User: The target is a bacterial PIN domain-containing protein.

Target sequence: MRDKVFLDTNVIVYLFDKSEDKKHKTAKELFNKCVLERELFISAQVINEFVVIASQKIKNPLSLEEIKKRIAFLSDAAIVVNISLATCNSAINLKSQHKISYWDALIAASALENKCAVLYTEDLHNGLVINDKLSVSNPFL

Starting nanobody: QVQLQESGGGLVQAGGSLRLSCAASGSVPKITLAGWYRQAPGKQREFVAISLVDFAFYAGSVKGRFTISRDNAKNTVYLQMNSLEPEDTAVYYCNVLSNRRFYWGQGTQVTVSA

Predicted complex (target, then binder):
């Protein structure tokens, strides 16, 4: 059985943002490795954050039409999971336990709920293990 | 059931060009990602090129020399390889992502002589 991996929003943004040359290259290599070897997960939160960041905040913003095409690609390449009240309650507990932002805790809760082994993100402490089940890895170090 | 068949490989002199084709057969849903990978003897399979609908990635070693394209009407993926070098010698594999499944071809040999 292939390991389940969860990609945080910053990985997805770098995948499509050519202006961050080194991080764009790293995100491409990670994505291609996951395609070959892993089962790939993201959540509705990742999609929502991607829409805002890619349309407004990156150096060369994407049009909404371009963003729709990327979302269609992501939904075919990855399992896009919903966020429920249970997910939010789990995130509150993780925030208390690990002293992380609520939004990071919600990403981690989604990954745990779907039994992911690895969460790839720039924003959490590299090497953190959550609930003895989820390893956090920063691919950009 | 989708089956992929590569063609267009062969022996070519350094500086030459080849065009690889990868034809998909069977009932073919939309291809959301198409790619080429290569494997030289004794090495791991490595990324060459990937095409999304309106966006393409290339390995640094082939950027500017190779171009991925596709013809969705024919369910065919292409790799145009120009300015070939001996280090491009490898078995080239295509893959496609369709309906959340990856499909791989059998590979075609490309050999570039000095």
């Amino acid at each position: 059985m292939r390991d389940k991996v969860f990609l945080d929003t910053n990985v997805i943004v770098y995948l499509f943002d050519k202006s961050e040359d080194k991080k764009h290259k790293t995100a491409k290599e990670l994505f291609n490795k996951c395609v070959l070897e892993r089962e790939l997960f993201i959540s509705a939160q990742v999609i929502n954050e991607f829409v805002v960041i890619a349309s407004q905040k990156i150096k060369n913003p994407l049009s909404l039409e371009e963003i729709k095409k990327r979302i269609a690609f992501l939904s075919d390449a990855a399992i896009v999971v919903n966020i429920s009240l249970a997910t939010c309650n789990s995130a509150i507990n993780l925030k208390s336990q690990h002293k992380i932002s609520y939004w990071d805790a919600l990403i981690a809760a989604s990954a745990l709920e779907n039994k992911c082994a690895v969460l790839y993100t720039e924003d959490l402490h590299n090497g953190l293990v959550i609930n003895d089940k989820l390893s956090v890895s920063n691919p950009f170090l | 059931q989708v089956q992929l068949q590569e063609s267009g490989g062969g022996l070519v002199q350094a500086g030459g060009s080849l065009r690889l084709s990868c034809a998909a057969s069977g009932s073919v849903p939309k291809i959301t990602l198409a790619g080429w990978y290569r494997q030289a003897p004794g090495k791991q399979r490595e990324f060459v090129a990937i095409s999304l609908v309106d966006f393409a990635f290339y390995a640094g070693s082939v950027k500017g020399r190779f171009t991925i394209s596709r013809d969705n009407a024919k369910n065919t993926v292409y790799l145009q390889m120009n300015s070939l070098e001996p280090e491009d010698t490898a078995v080239y594999y295509c893959n496609v992502l369709s309906n959340r499944r990856f499909y791989w071809g059998q590979g075609t040999q490309v050999t570039v002589s000095a």

Model: All structures and binding outcomes here are computed predictions, untested by experiment.

User: Numbering each chain sequentially, what's the binding outcome of mutating the binder's Phe55 to Leu in CDR2 and Arg100 to Tyr in CDR3?

Model: A predicted reduction, so the start remains the running best. Neither design docks reliably, leaving no contacts to explain why.

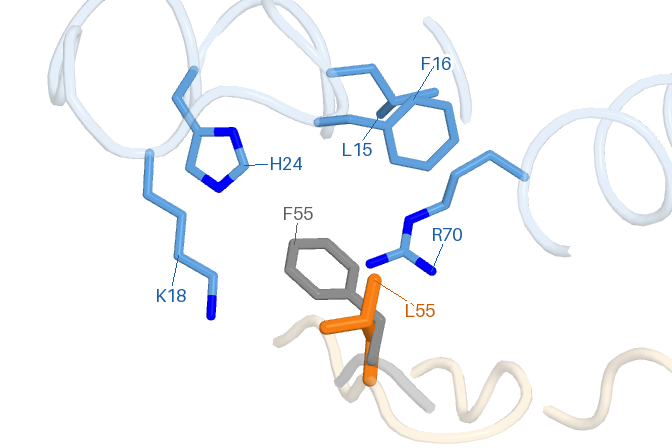
Phe55 to Leu, with the old side chain gray, the new one orange, and target residues including Phe16 and His24 blue. Only one of the repeated predictions is pictured each time, with dashes for its possible hydrogen bonds; only those that persist from model to model count as bonds in the text.

User: Would Ser98 to Gln in CDR3 likely compromise the binder's hold?

Model: Unlikely; the predicted hold tightens, making this the running best. Gln98 only grazes target Asp76, which hardly explains the gain.

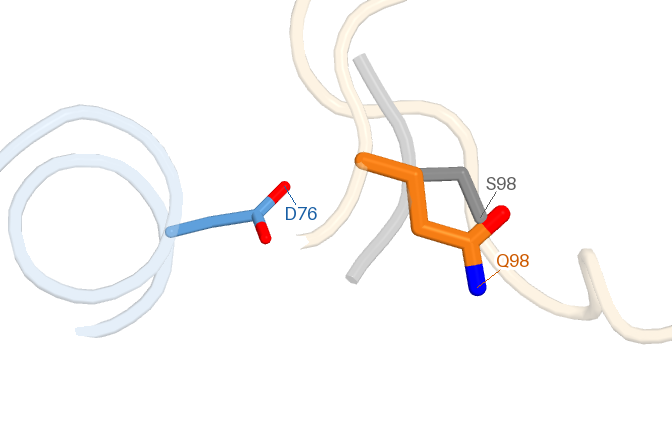
Ser98 to Gln beside target Asp76.

User: CDR1's Leu33 rests on target Phe73, and CDR3's Leu97 on target Ala77. Does the Leu33 to Tyr, Leu97 to His mutant bind less well than the running best?

Model: Yes, it is predicted to bind far less well, and its placement becomes uncertain. Polar rings may suit these hydrophobic contacts poorly, though either mutation could be responsible.

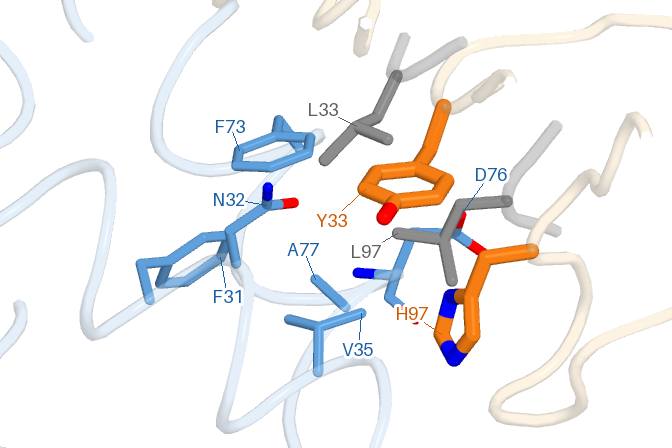
Leu33 to Tyr and Leu97 to His near target Val35, Phe73 and Ala77.

User: Tell me whether Leu97 to Phe alone, at that Ala77 contact, gains or loses affinity.

Model: It loses predicted affinity and has no dependable pose. Phenylalanine is still hydrophobic, so size or shape may be the problem.

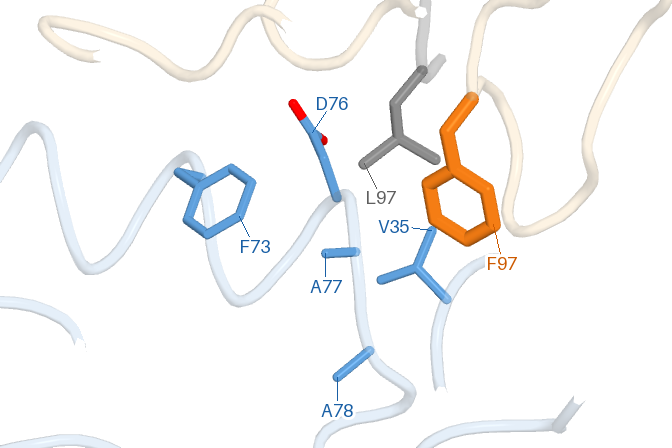
Leu97 to Phe near target Val35 and Ala77.

User: CDR2's Val53 touches target Phe73. What's the outcome of Val53 to Leu?

Model: A predicted improvement, which is carried forward. Leucine keeps that contact and adds target Phe16 and Arg70, its extra reach probably burying more surface.

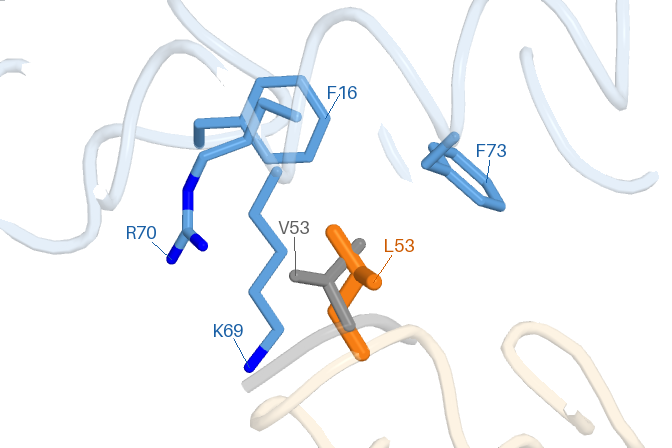
Val53 to Leu among target Phe16, Arg70 and Phe73.

User: CDR2's Ala56 grazes target Lys28. Binder Arg100 shares a backbone hydrogen bond with target Asp76 and lies along Ala77, Ala78 and Ile79. Would Ala56 to Trp with Arg100 to Ser compromise the hold?

Model: Yes, the modelled hold weakens. Tryptophan still only brushes Lys28. Serine adds hydrogen bonds to Asp76 but loses the packing, which may matter more.

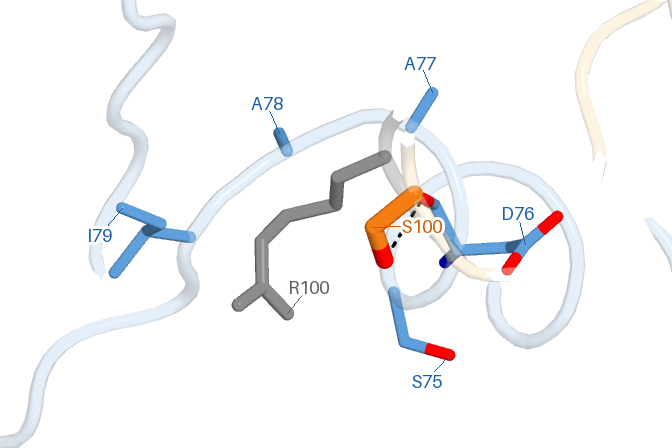
Arg100 to Ser beside target Asp76 through Ile79.

User: CDR2's Phe57 meets target Lys28, and binder Leu97 now touches target Val35 and Ala77. Does the Phe57 to Tyr, Leu97 to Asn mutant bind less well?

Model: Yes, predicted binding is far weaker, with no reliable pose. A polar amide probably suits that hydrophobic patch poorly, although the tyrosine may contribute.

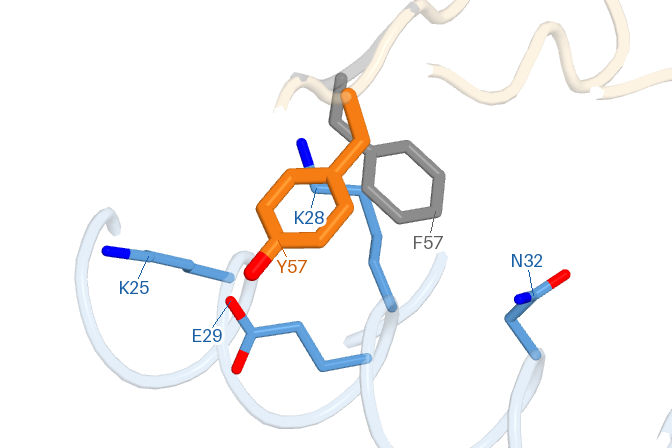
Phe57 to Tyr, superimposed on the earlier design's pose, near target Lys28 and Asn32.

User: CDR2's Leu52 contacts target Phe31 and Phe73. Tell me whether Leu52 to Tyr gains or loses affinity.

Model: Neither; predicted affinity is about the same, so leucine stays. Tyrosine contacts target Leu15 and Phe73. Elsewhere, binder Thr32 gains a hydrogen bond to target Asp76 while binder Leu97 loses target Val35, so the changes may cancel.

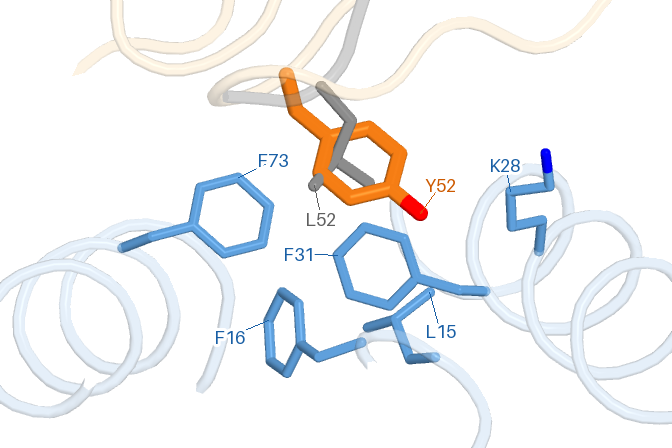
Leu52 to Tyr among target Leu15, Phe31 and Phe73.

User: CDR3's Phe102 covers target Val35 and Leu36, and binder Arg100 spans target Asp76 through Ile79. What's the outcome of Arg100 to Thr with Phe102 to Tyr?

Model: A large predicted reduction. Threonine keeps the backbone bond but packs only against Ala78, while tyrosine retains both contacts. Lost packing, or a hydroxyl beside hydrophobic residues, could be responsible.

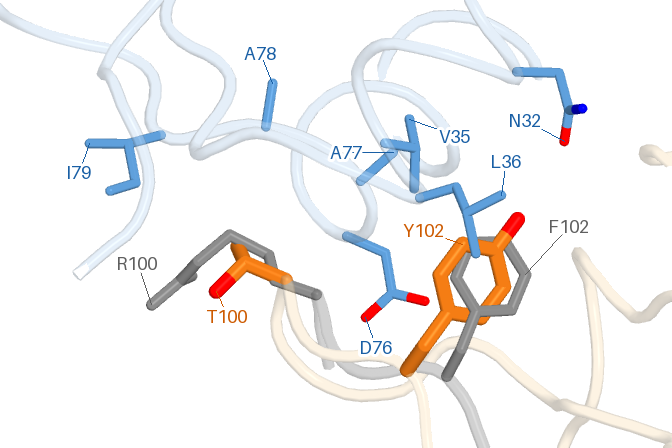
Arg100 to Thr and Phe102 to Tyr near target Val35, Leu36 and Ala78.

User: Binder Leu33 touches target Phe73, and binder Phe55 meets target Phe16, Lys18 and His24. Would Leu33 to Met with Phe55 to Ile compromise the hold?

Model: Unlikely; it is predicted to tighten, and both mutations are kept. Methionine adds target Asn32, perhaps through its flexible reach, while isoleucine trades Lys18 for target Lys28. Their contributions can't be separated.

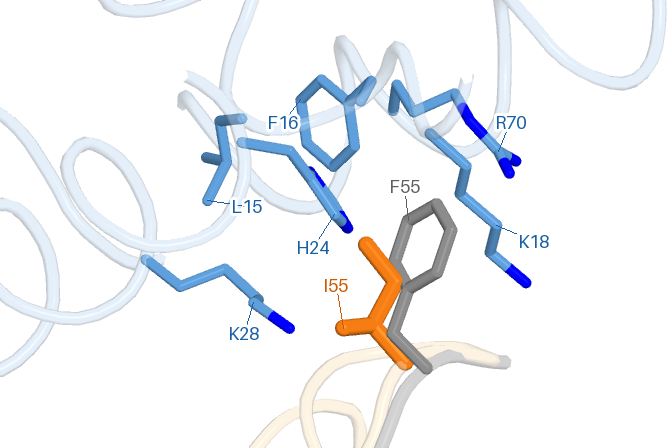
Phe55 to Ile near target Phe16, His24 and Lys28.

User: CDR1's Thr32 skims target Phe73 and Asp76, while binder Phe57 lies against target Lys28 and Asn32. Does the Thr32 to Phe, Phe57 to Trp mutant bind less well?

Model: No, it is predicted to bind better and becomes the running best. Phe32 settles against target Ala72, Phe73 and Asp76, while Trp57 keeps only Lys28. The ring at 32 plausibly fills unused space, though neither mutation is isolated.

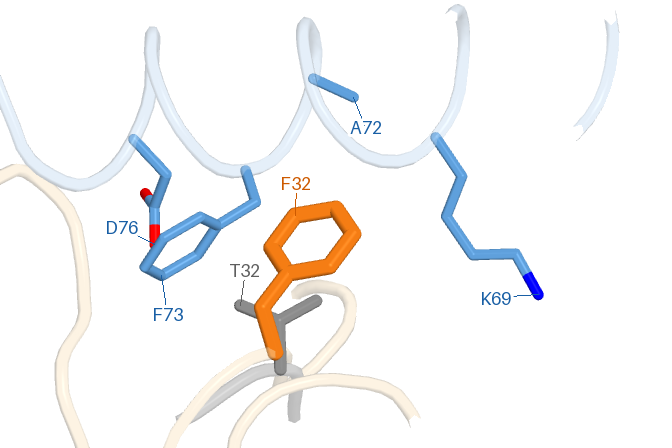
Thr32 to Phe beside target Ala72, Phe73 and Asp76.

User: Binder Met33 now touches target Asn32, Val35 and Phe73, and binder Leu52 touches target Phe16, Phe31 and Phe73. Tell me whether Met33 to Ala with Leu52 to Ile gains or loses affinity.

Model: Predicted affinity falls sharply. Alanine retains only Phe73, isoleucine loses Phe16, and binder Ile50 leaves target Asn32. The shorter reach probably leaves this patch underfilled.

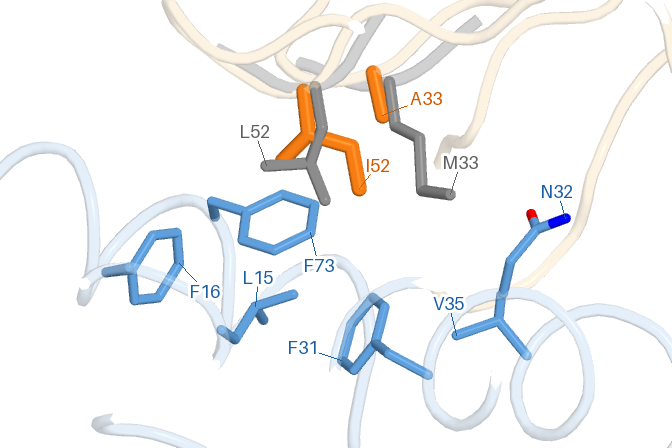
Met33 to Ala and Leu52 to Ile among target Phe16, Phe31 and Phe73.

User: CDR1's Pro29 has no consistent contact, and binder Phe102 still covers target Val35 and Leu36. What's the outcome of Pro29 to Gly with Phe102 to Val?

Model: A predicted improvement, and both carry forward. Valine keeps both contacts, and glycine has no steady partner. Nearby packing shifts, with binder Met33 reaching target Phe31. A more flexible loop might help, but the contacts don't settle the cause.

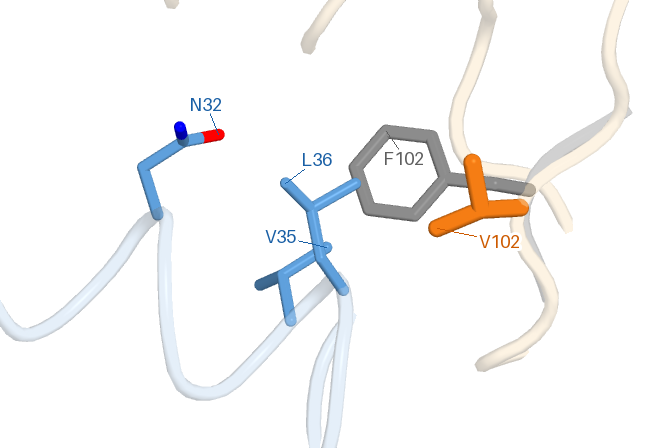
Phe102 to Val beside target Val35 and Leu36.

User: CDR2's Asp54 forms a salt bridge with target Arg70, close to the target's like-charged Glu66. Would Asp54 to Glu compromise the hold?

Model: Unlikely; the modelled hold is about the same, so aspartate stays. Glutamate preserves both the attraction and the repulsion, presumably leaving their balance intact.

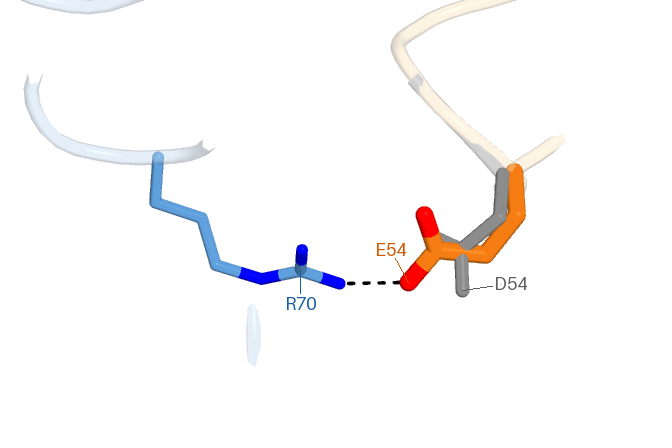
Asp54 to Glu beside target Arg70.

User: Binder Phe32 covers target Ala72, Phe73 and Asp76, while CDR3's Asn95 brushes target Leu36. Does the Phe32 to Pro, Asn95 to Leu mutant bind less well?

Model: Yes, far less well in the prediction. Proline keeps only Phe73, and Leu95 remains marginal. Losing the aromatic ring and constraining the loop may both hurt, though the leucine can't be cleared.

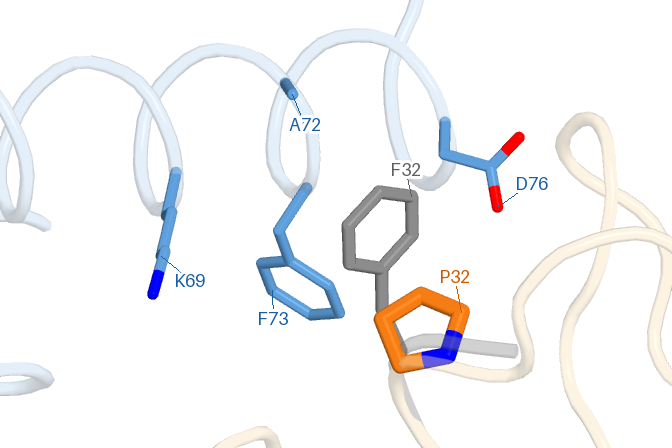
Phe32 to Pro near target Ala72, Phe73 and Asp76.

User: Binder Ile55 touches target Phe16, and binder Arg100 retains its packing and backbone bond to target Asp76. Tell me whether Ile55 to Val with Arg100 to Pro gains or loses affinity.

Model: It loses predicted affinity heavily and no longer docks convincingly. Proline lacks both an amide hydrogen and arginine's reach, so it could disrupt bond and packing alike. Valine's share is unknown.

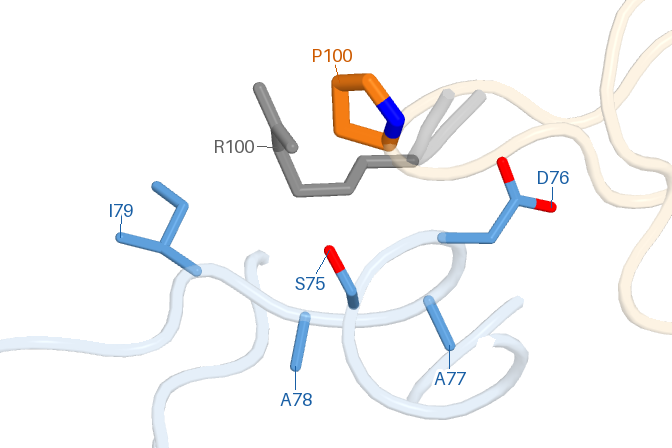
Arg100 to Pro, superimposed on the earlier design's pose, beside target Asp76 through Ile79.

User: Binder Leu52 contacts target Leu15, Phe16 and Phe73, and binder Leu53 contacts target Phe16, Arg70 and Phe73. What's the outcome of Leu52 to Phe with Leu53 to Val?

Model: No meaningful shift is predicted, so both leucines stay. Phenylalanine adds target Lys28 while valine loses Phe16, possibly an even trade.

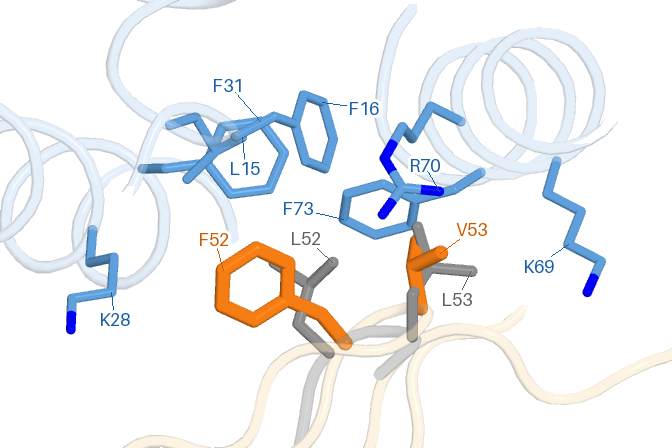
Leu52 to Phe and Leu53 to Val among target Phe16, Lys28 and Phe73.

User: Which design is best overall?

Model: The one combining Pro29 to Gly, Thr32 to Phe, Leu33 to Met, Val53 to Leu, Phe55 to Ile, Phe57 to Trp, Ser98 to Gln and Phe102 to Val. It has a confidently modelled interface and is predicted to bind far better than the start.

Final sequence: QVQLQESGGGLVQAGGSLRLSCAASGSVGKIFMAGWYRQAPGKQREFVAISLLDIAWYAGSVKGRFTISRDNAKNTVYLQMNSLEPEDTAVYYCNVLQNRRVYWGQGTQVTVSA

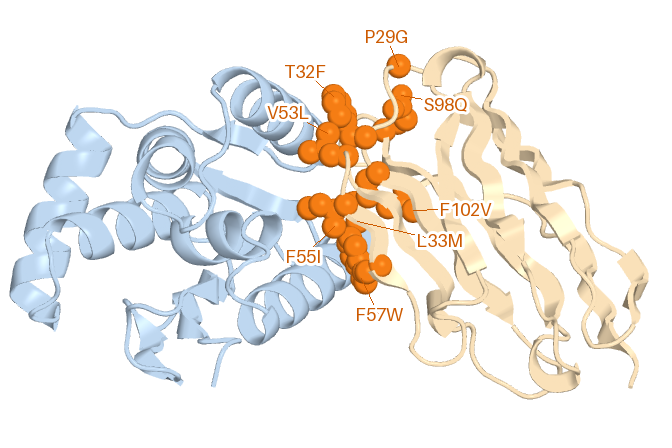
The final complex, with the target pale blue, the binder pale orange, and side chains that differ from the start as orange spheres.

User: What does this target want from a binder?

Model: The predictions favor hydrophobic coverage of the target's helices around Phe16, Phe31 and Phe73. On the binder, that means an aromatic ring at 32, methionine at 33, leucine at 53 and isoleucine at 55, with leucine or an aromatic at 52. Binder Leu97 and Val102 cover the patch formed by target Val35, Leu36 and Ala77, helped by framework Tyr37 and Trp104, while binder Trp57 rests on target Lys28.

They also favor arginine at binder position 100, bonded through its backbone to target Asp76 and stretched along Ala77 through Ile79. Either acidic residue at 54 can pair with target Arg70.

The changes to avoid are rings or polar groups at 97, shorter side chains at 33 or 100, and proline at 32 or 100. Most of these preferences come from paired mutations, so the firmest are leucine over valine at 53 and leucine over phenylalanine at 97.